Engineer: The target is the mannitol-specific phosphotransferase enzyme IIA component from Bacillota: MPFIQTEMIRLNQTFNTTAEAINAAGEVLHAAGCVSPAYIEAMHERQALSSVYIGNQVAIPHGTEEAKSAVQKTGISIIQVPEGVDFGGKTAKLVIGIAGVNDEHLELLSQIAVICSDEDNVERLVRAETKEEILSLFMEEVA

The starting binder is a nanobody, numbered sequentially rather than by an antibody scheme: DVQLQASGGGSVQAGGSLRLSCVASQNISIFHSHGWYRQVPGSQRERVALIVLDDIGYAGSVEGRFTISRDNAKNSIYLQMNNLKPEDSAVYYCRASNKYDYWGQGTQVTVSS

A model of the two together, with the target as the first chain:
């Protein structure tokens, strides 16, 4: 996962609403120069069409297909939410923002979905105490 | 144990159409990702089309010509291939994923000029 760095990881976050969690995931991507603010709006639009919750307490906020022009470079934000946050009636403890240029977007979605389909991986990520632990797990699973 | 059965390949002239089918041995709702890939002998398998949750993407070389679709009632994933070109000739493999990857056995597509 060449698009995950410790700067893209937020530990122990608390959110009251789905919208707050999506904004946080998008703001990490924006601060890193990956997306424009229009992409964050598109992330909310995508959640409204059909939930970005993928199971195992993981949500993967990402923009609509129409928002491709709002992505400057590929990036992944990882937000740890130990107390959970609602995503369409499901509880997410990991909120992973995804923005990709060209063909990288859907490949990243697929890779993250596979990794997070393993309950042991999600449990390790939710319980991680350092950003390096989270980064190390993603490098381990991709390699 | 999950098995995928790919079918629908064949020979067609350039400009023609084919529809590939991939039938799963279990309810396809257990997968979060579905895809079609193709391979020419001596080359790496390349992605052609992908569904992740409800998001769909295509390789640039087939965009506008190919359509991937899902039919949960028939446990099937399809690839509609229109305006076929000789460079589309390959073995096409379907893929379905949850925490494991599952692959179909492939179906040959041959496009003649």
């Amino acid at each position: 996962m060449p698009f995950i760095q410790t700067e893209m990881i937020r530990l122990n976050q608390t959110f009251n609403t789905t919208a707050e969690a999506i904004n946080a995931a998008g703001e990490v991507l924006h601060a890193a120069g990956c997306v424009s603010p229009a992409y964050i709006e598109a992330m909310h639009e995508r959640q409204a069409l059909s939930s970005v919750y993928i199971g195992n307490q993981v949500a993967i906020p990402h923009g609509t297909e129409e928002a491709k022009s709002a992505v400057q470079k590929t990036g992944i934000s990882i937000i740890q939410v130990p107390e959970g946050v609602d995503f369409g009636g499901k509880t997410a403890k990991l909120v992973i923002g995804i923005a990709g240029v060209n063909d990288e977007h859907l490949e990243l979605l697929s890779q993250i979905a596979v990794i997070c389909s393993d309950e042991d991986n999600v449990e390790r990520l939710v319980r991680a105490e350092t950003k390096e632990e989270i980064l190390s797990l993603f490098m381990e699973e991709v390699a | 144990d999950v098995q995928l059965q790919a079918s629908g390949g064949g020979s067609v002239q350039a400009g023609g159409s084919l529809r590939l089918s991939c039938v799963a041995s279990q309810n396809i709702s257990i997968f979060h990702s579905h895809g079609w890939y193709r391979q020419v002998p001596g080359s790496q398998r390349e992605r052609v089309a992908l569904i992740v949750l409800d998001d769909i993407g295509y390789a640039g070389s087939v965009e506008g010509r190919f359509t991937i679709s899902r039919d949960n009632a028939k446990n099937s994933i399809y690839l509609q291939m229109n305006n076929l070109k000789p460079e589309d000739s390959a073995v096409y493999y379907c893929r379905a994923s949850n925490k494991y990857d599952y692959w179909g056995q492939g179906t040959q597509v041959t496009v003649s000029s």

Where do they meet?

Analyst: The structures and binding effects here are all computed predictions, not experimental findings. The nanobody sits on the target helix spanning Leu106 to Ser117. CDR2 covers that helix's Leu106 and Leu109 and reaches across to Arg46, Ser50, Ile54 and His62. CDR1 meets target Ala113 and Val114, and CDR3 lies by Ser117 and Asp118.

Engineer: In CDR3, Asn98 only grazes target Val114 and Ser117. How does N98F stack up against the starting design?

Analyst: Ahead of it on predicted binding, so N98F is kept. Phe98 rests against target Ser117. Elsewhere, binder Tyr37 gains a hydrogen bond to target Glu107, while binder Arg95 gains a salt bridge to Glu107 and a hydrogen bond to Ser110. The ring may settle the nanobody along the helix.

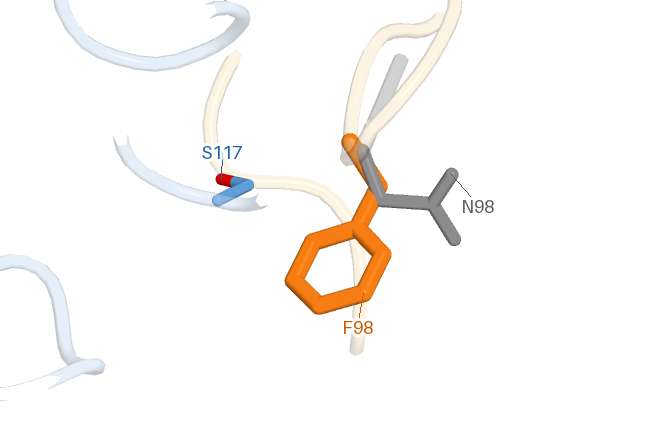
N98F beside target Ser117, with the old side chain gray, the new one orange and target residues blue. The close-ups each come from a single predicted structure, whose polar contacts are dashed; a bond that most other predictions lack is treated as absent in the text.

Engineer: Ile56 in CDR2 just brushes target Leu106. If I56L were made, would binding suffer?

Analyst: Yes, predicted binding suffers badly. Leucine is equally peripheral, and binder Lys99 loses contact with target Asp118. That hardly explains so large a drop.

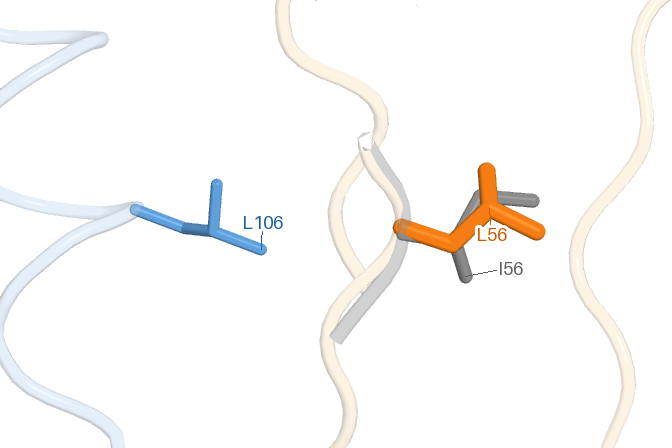
I56L beside target Leu106.

Engineer: Ser33 in CDR1 hydrogen-bonds to target Ser110. I only have budget for variants that improve binding. Does S33G qualify?

Analyst: It doesn't; predicted binding falls sharply. Glycine makes no lasting contact with the target. Losing the hydroxyl probably matters, and added backbone flexibility may contribute.

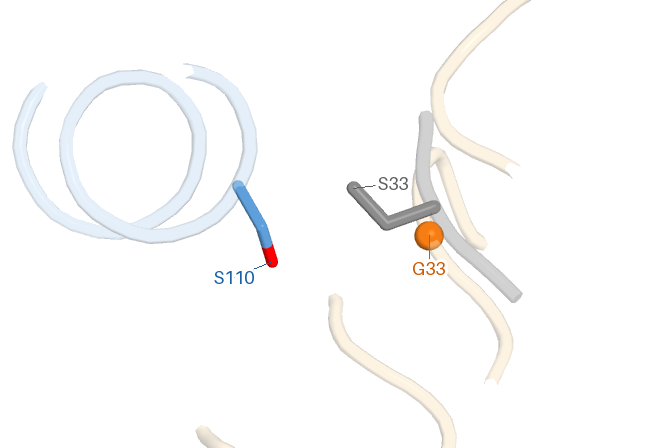
S33G beside target Ser110.

Engineer: Binder Phe98 lies against target Ser117. How does F98G compare with the best design so far?

Analyst: Behind it, by the predictions. Gly98 hydrogen-bonds to Ser117 through its backbone, and binder Arg47 gains a salt bridge to target Glu107. But the binder loses the hydrogen bonds from Tyr37 and Arg95, along with Lys99's packing against Ser117. That fits the idea that the ring supports contacts beyond its own.

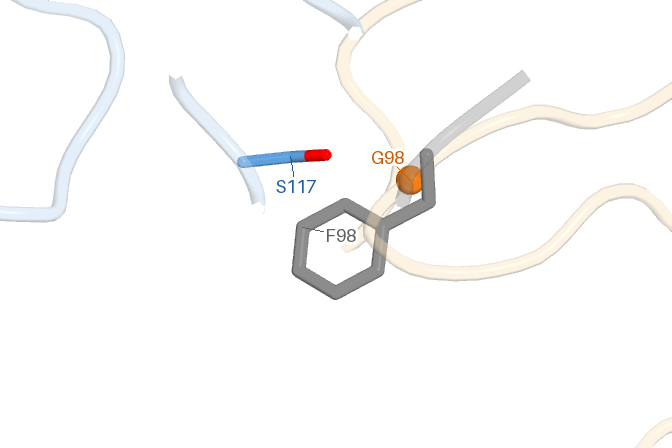
F98G beside target Ser117.

Engineer: Back to binder Ile56, at the edge of target Leu106. Would I56R hurt binding?

Analyst: Yes, the predicted loss is large. Arginine also only skims Leu106. Binder Lys99 gains a backbone hydrogen bond to target Ser117, but the binder's Tyr37, Arg47 and Val52 lose contacts with target Glu107, Asp103 and Leu106, respectively. Since leucine fares badly too, isoleucine's branching near the backbone may help shape CDR2.

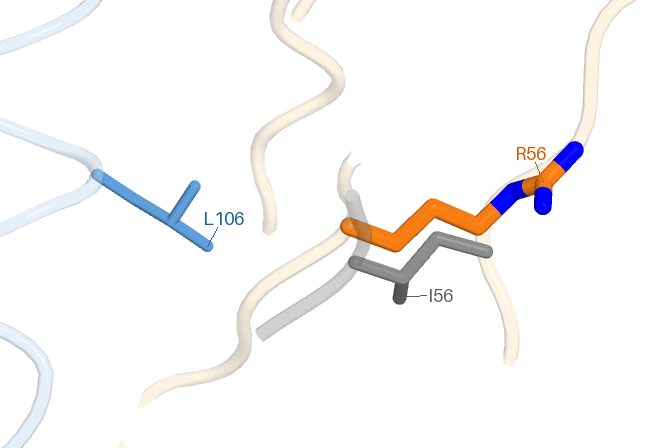
I56R beside target Leu106.

Engineer: His32 in CDR1 sits against target Ala113 and Val114. Does H32F earn a place in my budget?

Analyst: It doesn't; expected binding drops steeply. The variant has no reliable modelled placement, so there are no contacts to explain why.

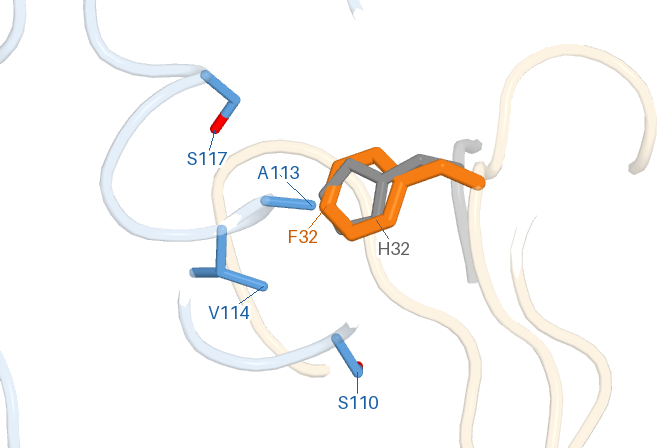
H32F with target Ser110, Ala113, Val114 and Ser117.

Engineer: F98R replaces the binder's ring on target Ser117 with a long, charged side chain. Where does that variant stand?

Analyst: Behind the best design so far in predicted binding. Arg98 makes a backbone hydrogen bond to Ser117, and binder Lys99 trades its packing there for a salt bridge with target Asp118. Phenylalanine beats asparagine, glycine and arginine, suggesting that a broad nonpolar face is worth more here than extra polar contacts.

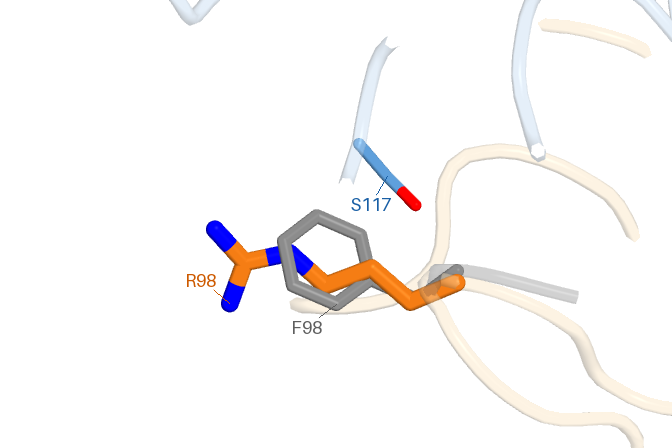
F98R beside target Ser117.

Engineer: Leu53 in CDR2 touches target Ile54 and Ile60. Would binding suffer with L53F?

Analyst: No, it is predicted to improve, and L53F joins N98F. Phe53 keeps target Ile54 and exchanges Ile60 for Leu109 and Ala113, though binder Asp55 loses its packing against target Arg46. The larger ring likely spans this hydrophobic patch better, linking the target's loop to its helix.

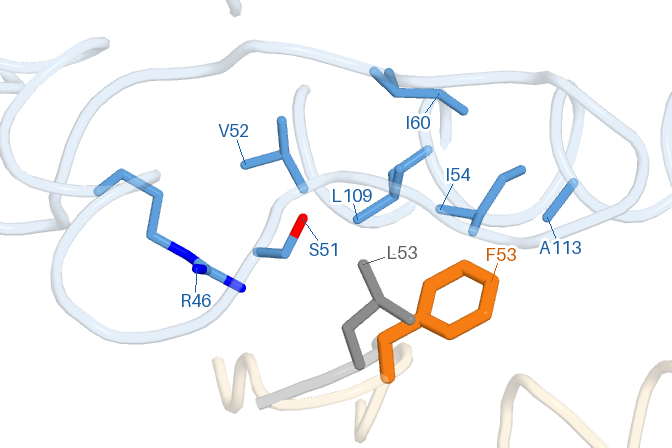
L53F with target residues including Ile54, Ile60, Leu109 and Ala113.

Engineer: Leu50 in CDR2 contacts target Leu106 and Glu107. Does L50V qualify as an improvement?

Analyst: It doesn't; computed binding is much weaker. Valine retains Leu106 but not Glu107, and binder Arg95 loses its hydrogen bond to target Ser110. The side chain is probably too short to fill the space.

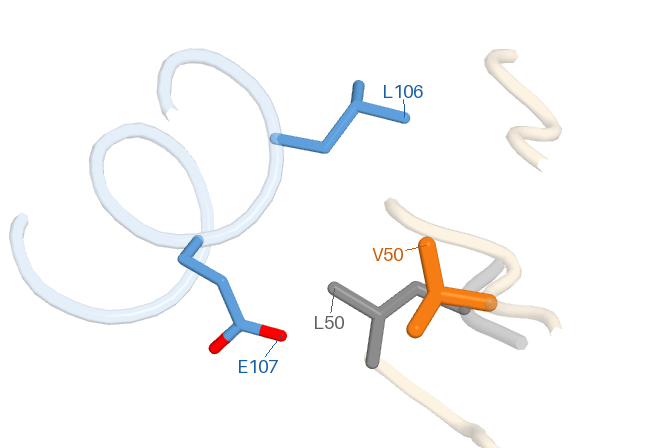
L50V beside target Leu106 and Glu107.

Engineer: With Phe53 in place, binder His32 touches target Ala113 and Val114 and hydrogen-bonds to the Val114 backbone. How does H32F stack up in this setting?

Analyst: Far behind the best design so far, as modelled. Phenylalanine touches both residues but cannot make that hydrogen bond. Binder Arg47 and Arg95 also lose hydrogen bonds, and Lys99 slips off target Ser117. Both H32F results suggest a need for histidine's smaller, polar ring.

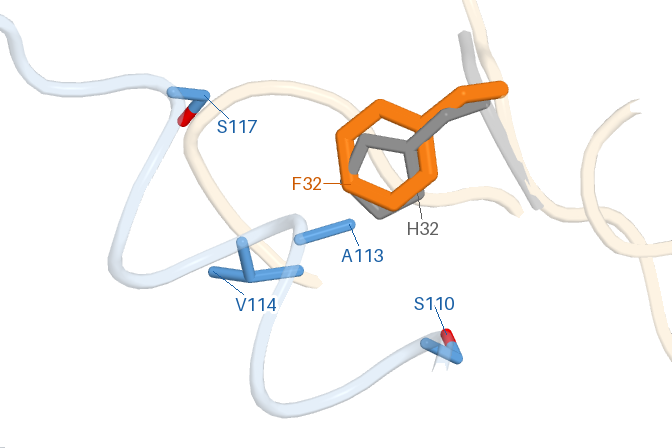
H32F in the Phe53 design, with target Ser110, Ala113, Val114 and Ser117.

Engineer: Binder Ser33 has that hydrogen bond to target Ser110. If S33D were made, would binding suffer?

Analyst: Yes, it is expected to weaken. Aspartate keeps the bond, and binder Arg47 and Asp55 gain contacts with target Glu107 and His62. However, binder His32 leaves target Val114, the binder's Tyr37 and Arg47 lose hydrogen bonds, and its Glu63 approaches the like-charged target Glu65. Taken with glycine, this suggests the position needs a small, neutral hydrogen-bonding group.

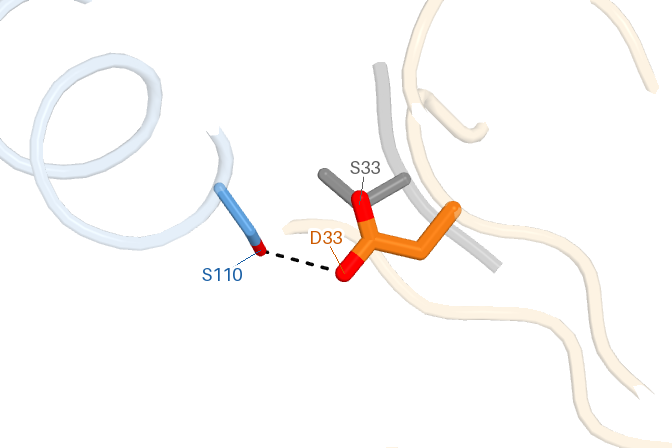
S33D beside target Ser110.

Engineer: Ser97 in CDR3 scarcely reaches target Ser110 and Val114. Is S97K worth the budget?

Analyst: It isn't; predicted binding goes down. Lysine lies against Val114, but binder His32 loses that same contact, and the binder's Arg95 and Lys99 lose theirs with target Ser110 and Ser117. The longer side chain may crowd its neighbours.

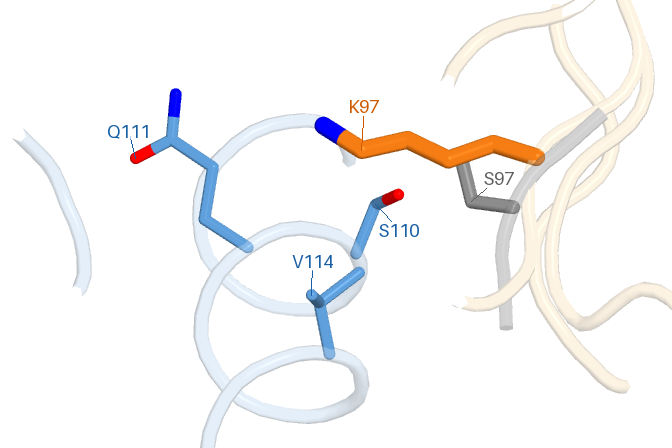
S97K with target Ser110, Gln111 and Val114.

Engineer: Asp55 in CDR2 forms a salt bridge with target Arg46, hydrogen-bonds to His62 and touches Leu106. How does D55A compare with the best design so far?

Analyst: Far behind it in predicted binding. Alanine retains only a glancing contact with Leu106. Removing the carboxylate deprives both polar target residues of their partner, which is the likely cost.

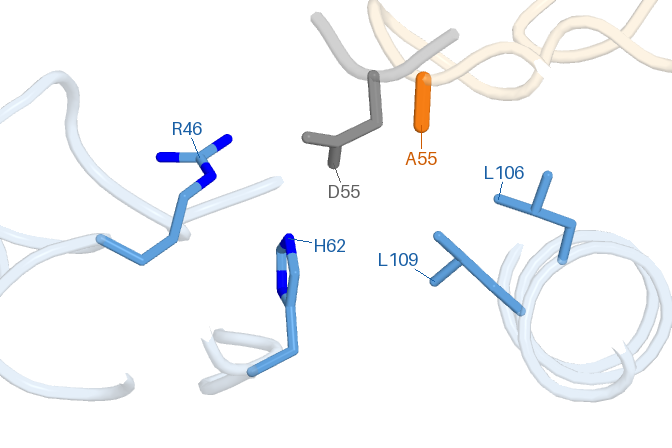
D55A with target Arg46, His62, Leu106 and Leu109.

Engineer: Lys99 in CDR3 leans on target Ser117. Would K99Q harm binding?

Analyst: No, modelled binding actually improves, so this mutation is kept too. Gln99 packs against target Ser117 and Asp118 and hydrogen-bonds to the Ser117 backbone. A neutral amide may suit the end of the helix, where backbone carbonyls are often free to accept a hydrogen bond.

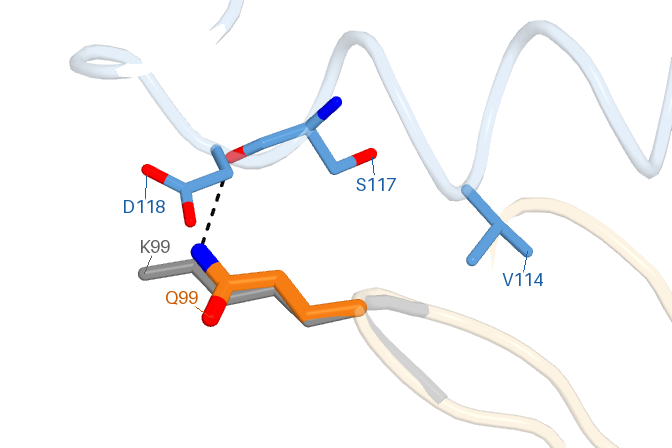
K99Q with target Val114, Ser117 and Asp118.

Engineer: Val52 in CDR2 nestles against target Leu106, Leu109 and Ser110. Does V52W qualify for the budget?

Analyst: It doesn't; predicted binding falls a long way. No dependable bound arrangement emerges, so I can only infer that tryptophan is too bulky for that space.

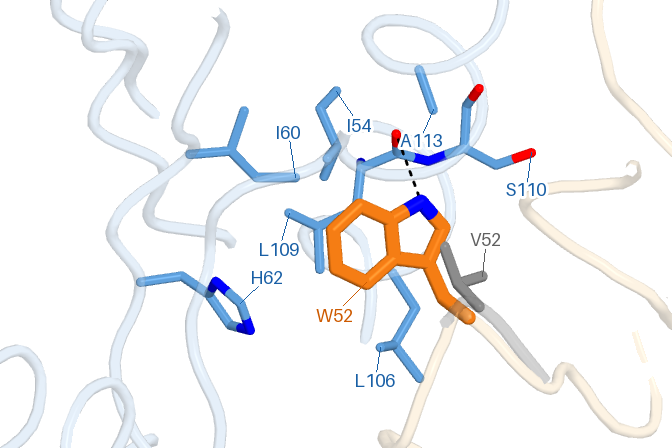
V52W with target Ile54, Ile60, His62, Leu106, Leu109, Ser110 and Ala113.

Engineer: Which design comes out best overall?

Analyst: N98F/L53F/K99Q, which has a confidently modelled interface and is predicted to bind far better than the start. Its sequence is: DVQLQASGGGSVQAGGSLRLSCVASQNISIFHSHGWYRQVPGSQRERVALIVFDDIGYAGSVEGRFTISRDNAKNSIYLQMNNLKPEDSAVYYCRASFQYDYWGQGTQVTVSS

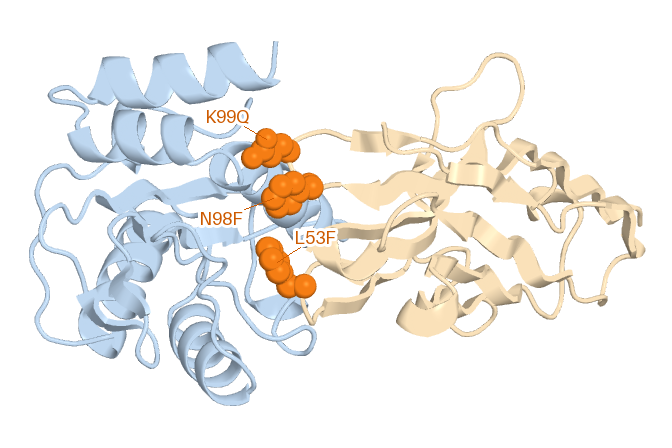
The whole final complex, with the target pale blue, the binder pale orange and the N98F/L53F/K99Q side chains as orange spheres.

Engineer: So what does this target want from a binder?

Analyst: The predictions favor a closely fitted hydrophobic centre. Binder Leu50 and a compact Val52 cover the helix around target Leu106, while an aromatic residue at binder position 53 spans target Ile54, Leu109 and Ala113. Near target Ser117, they favor phenylalanine at binder position 98 and glutamine at 99.

Around that centre, they favor matched polar partners: binder Asp55 for target Arg46 and His62, binder Ser33 for target Ser110, and binder His32 against target Ala113 and Val114. The binder's Tyr37 and Arg95 also engage target Glu107, its Arg47 the backbone of Asn102 and Asp103, and its Asp54 target Ser50, although no variant tests those four directly.

The predictions argue against trimming binder positions 33, 50 or 55, adding much bulk at 52 or 97, putting a charge at 33 or 98, or swapping His32 for phenylalanine. They also favor keeping Ile56 despite its slight contact. A new contact is best judged alongside what its neighbours lose, since several variants gain a salt bridge and are still predicted to bind less well.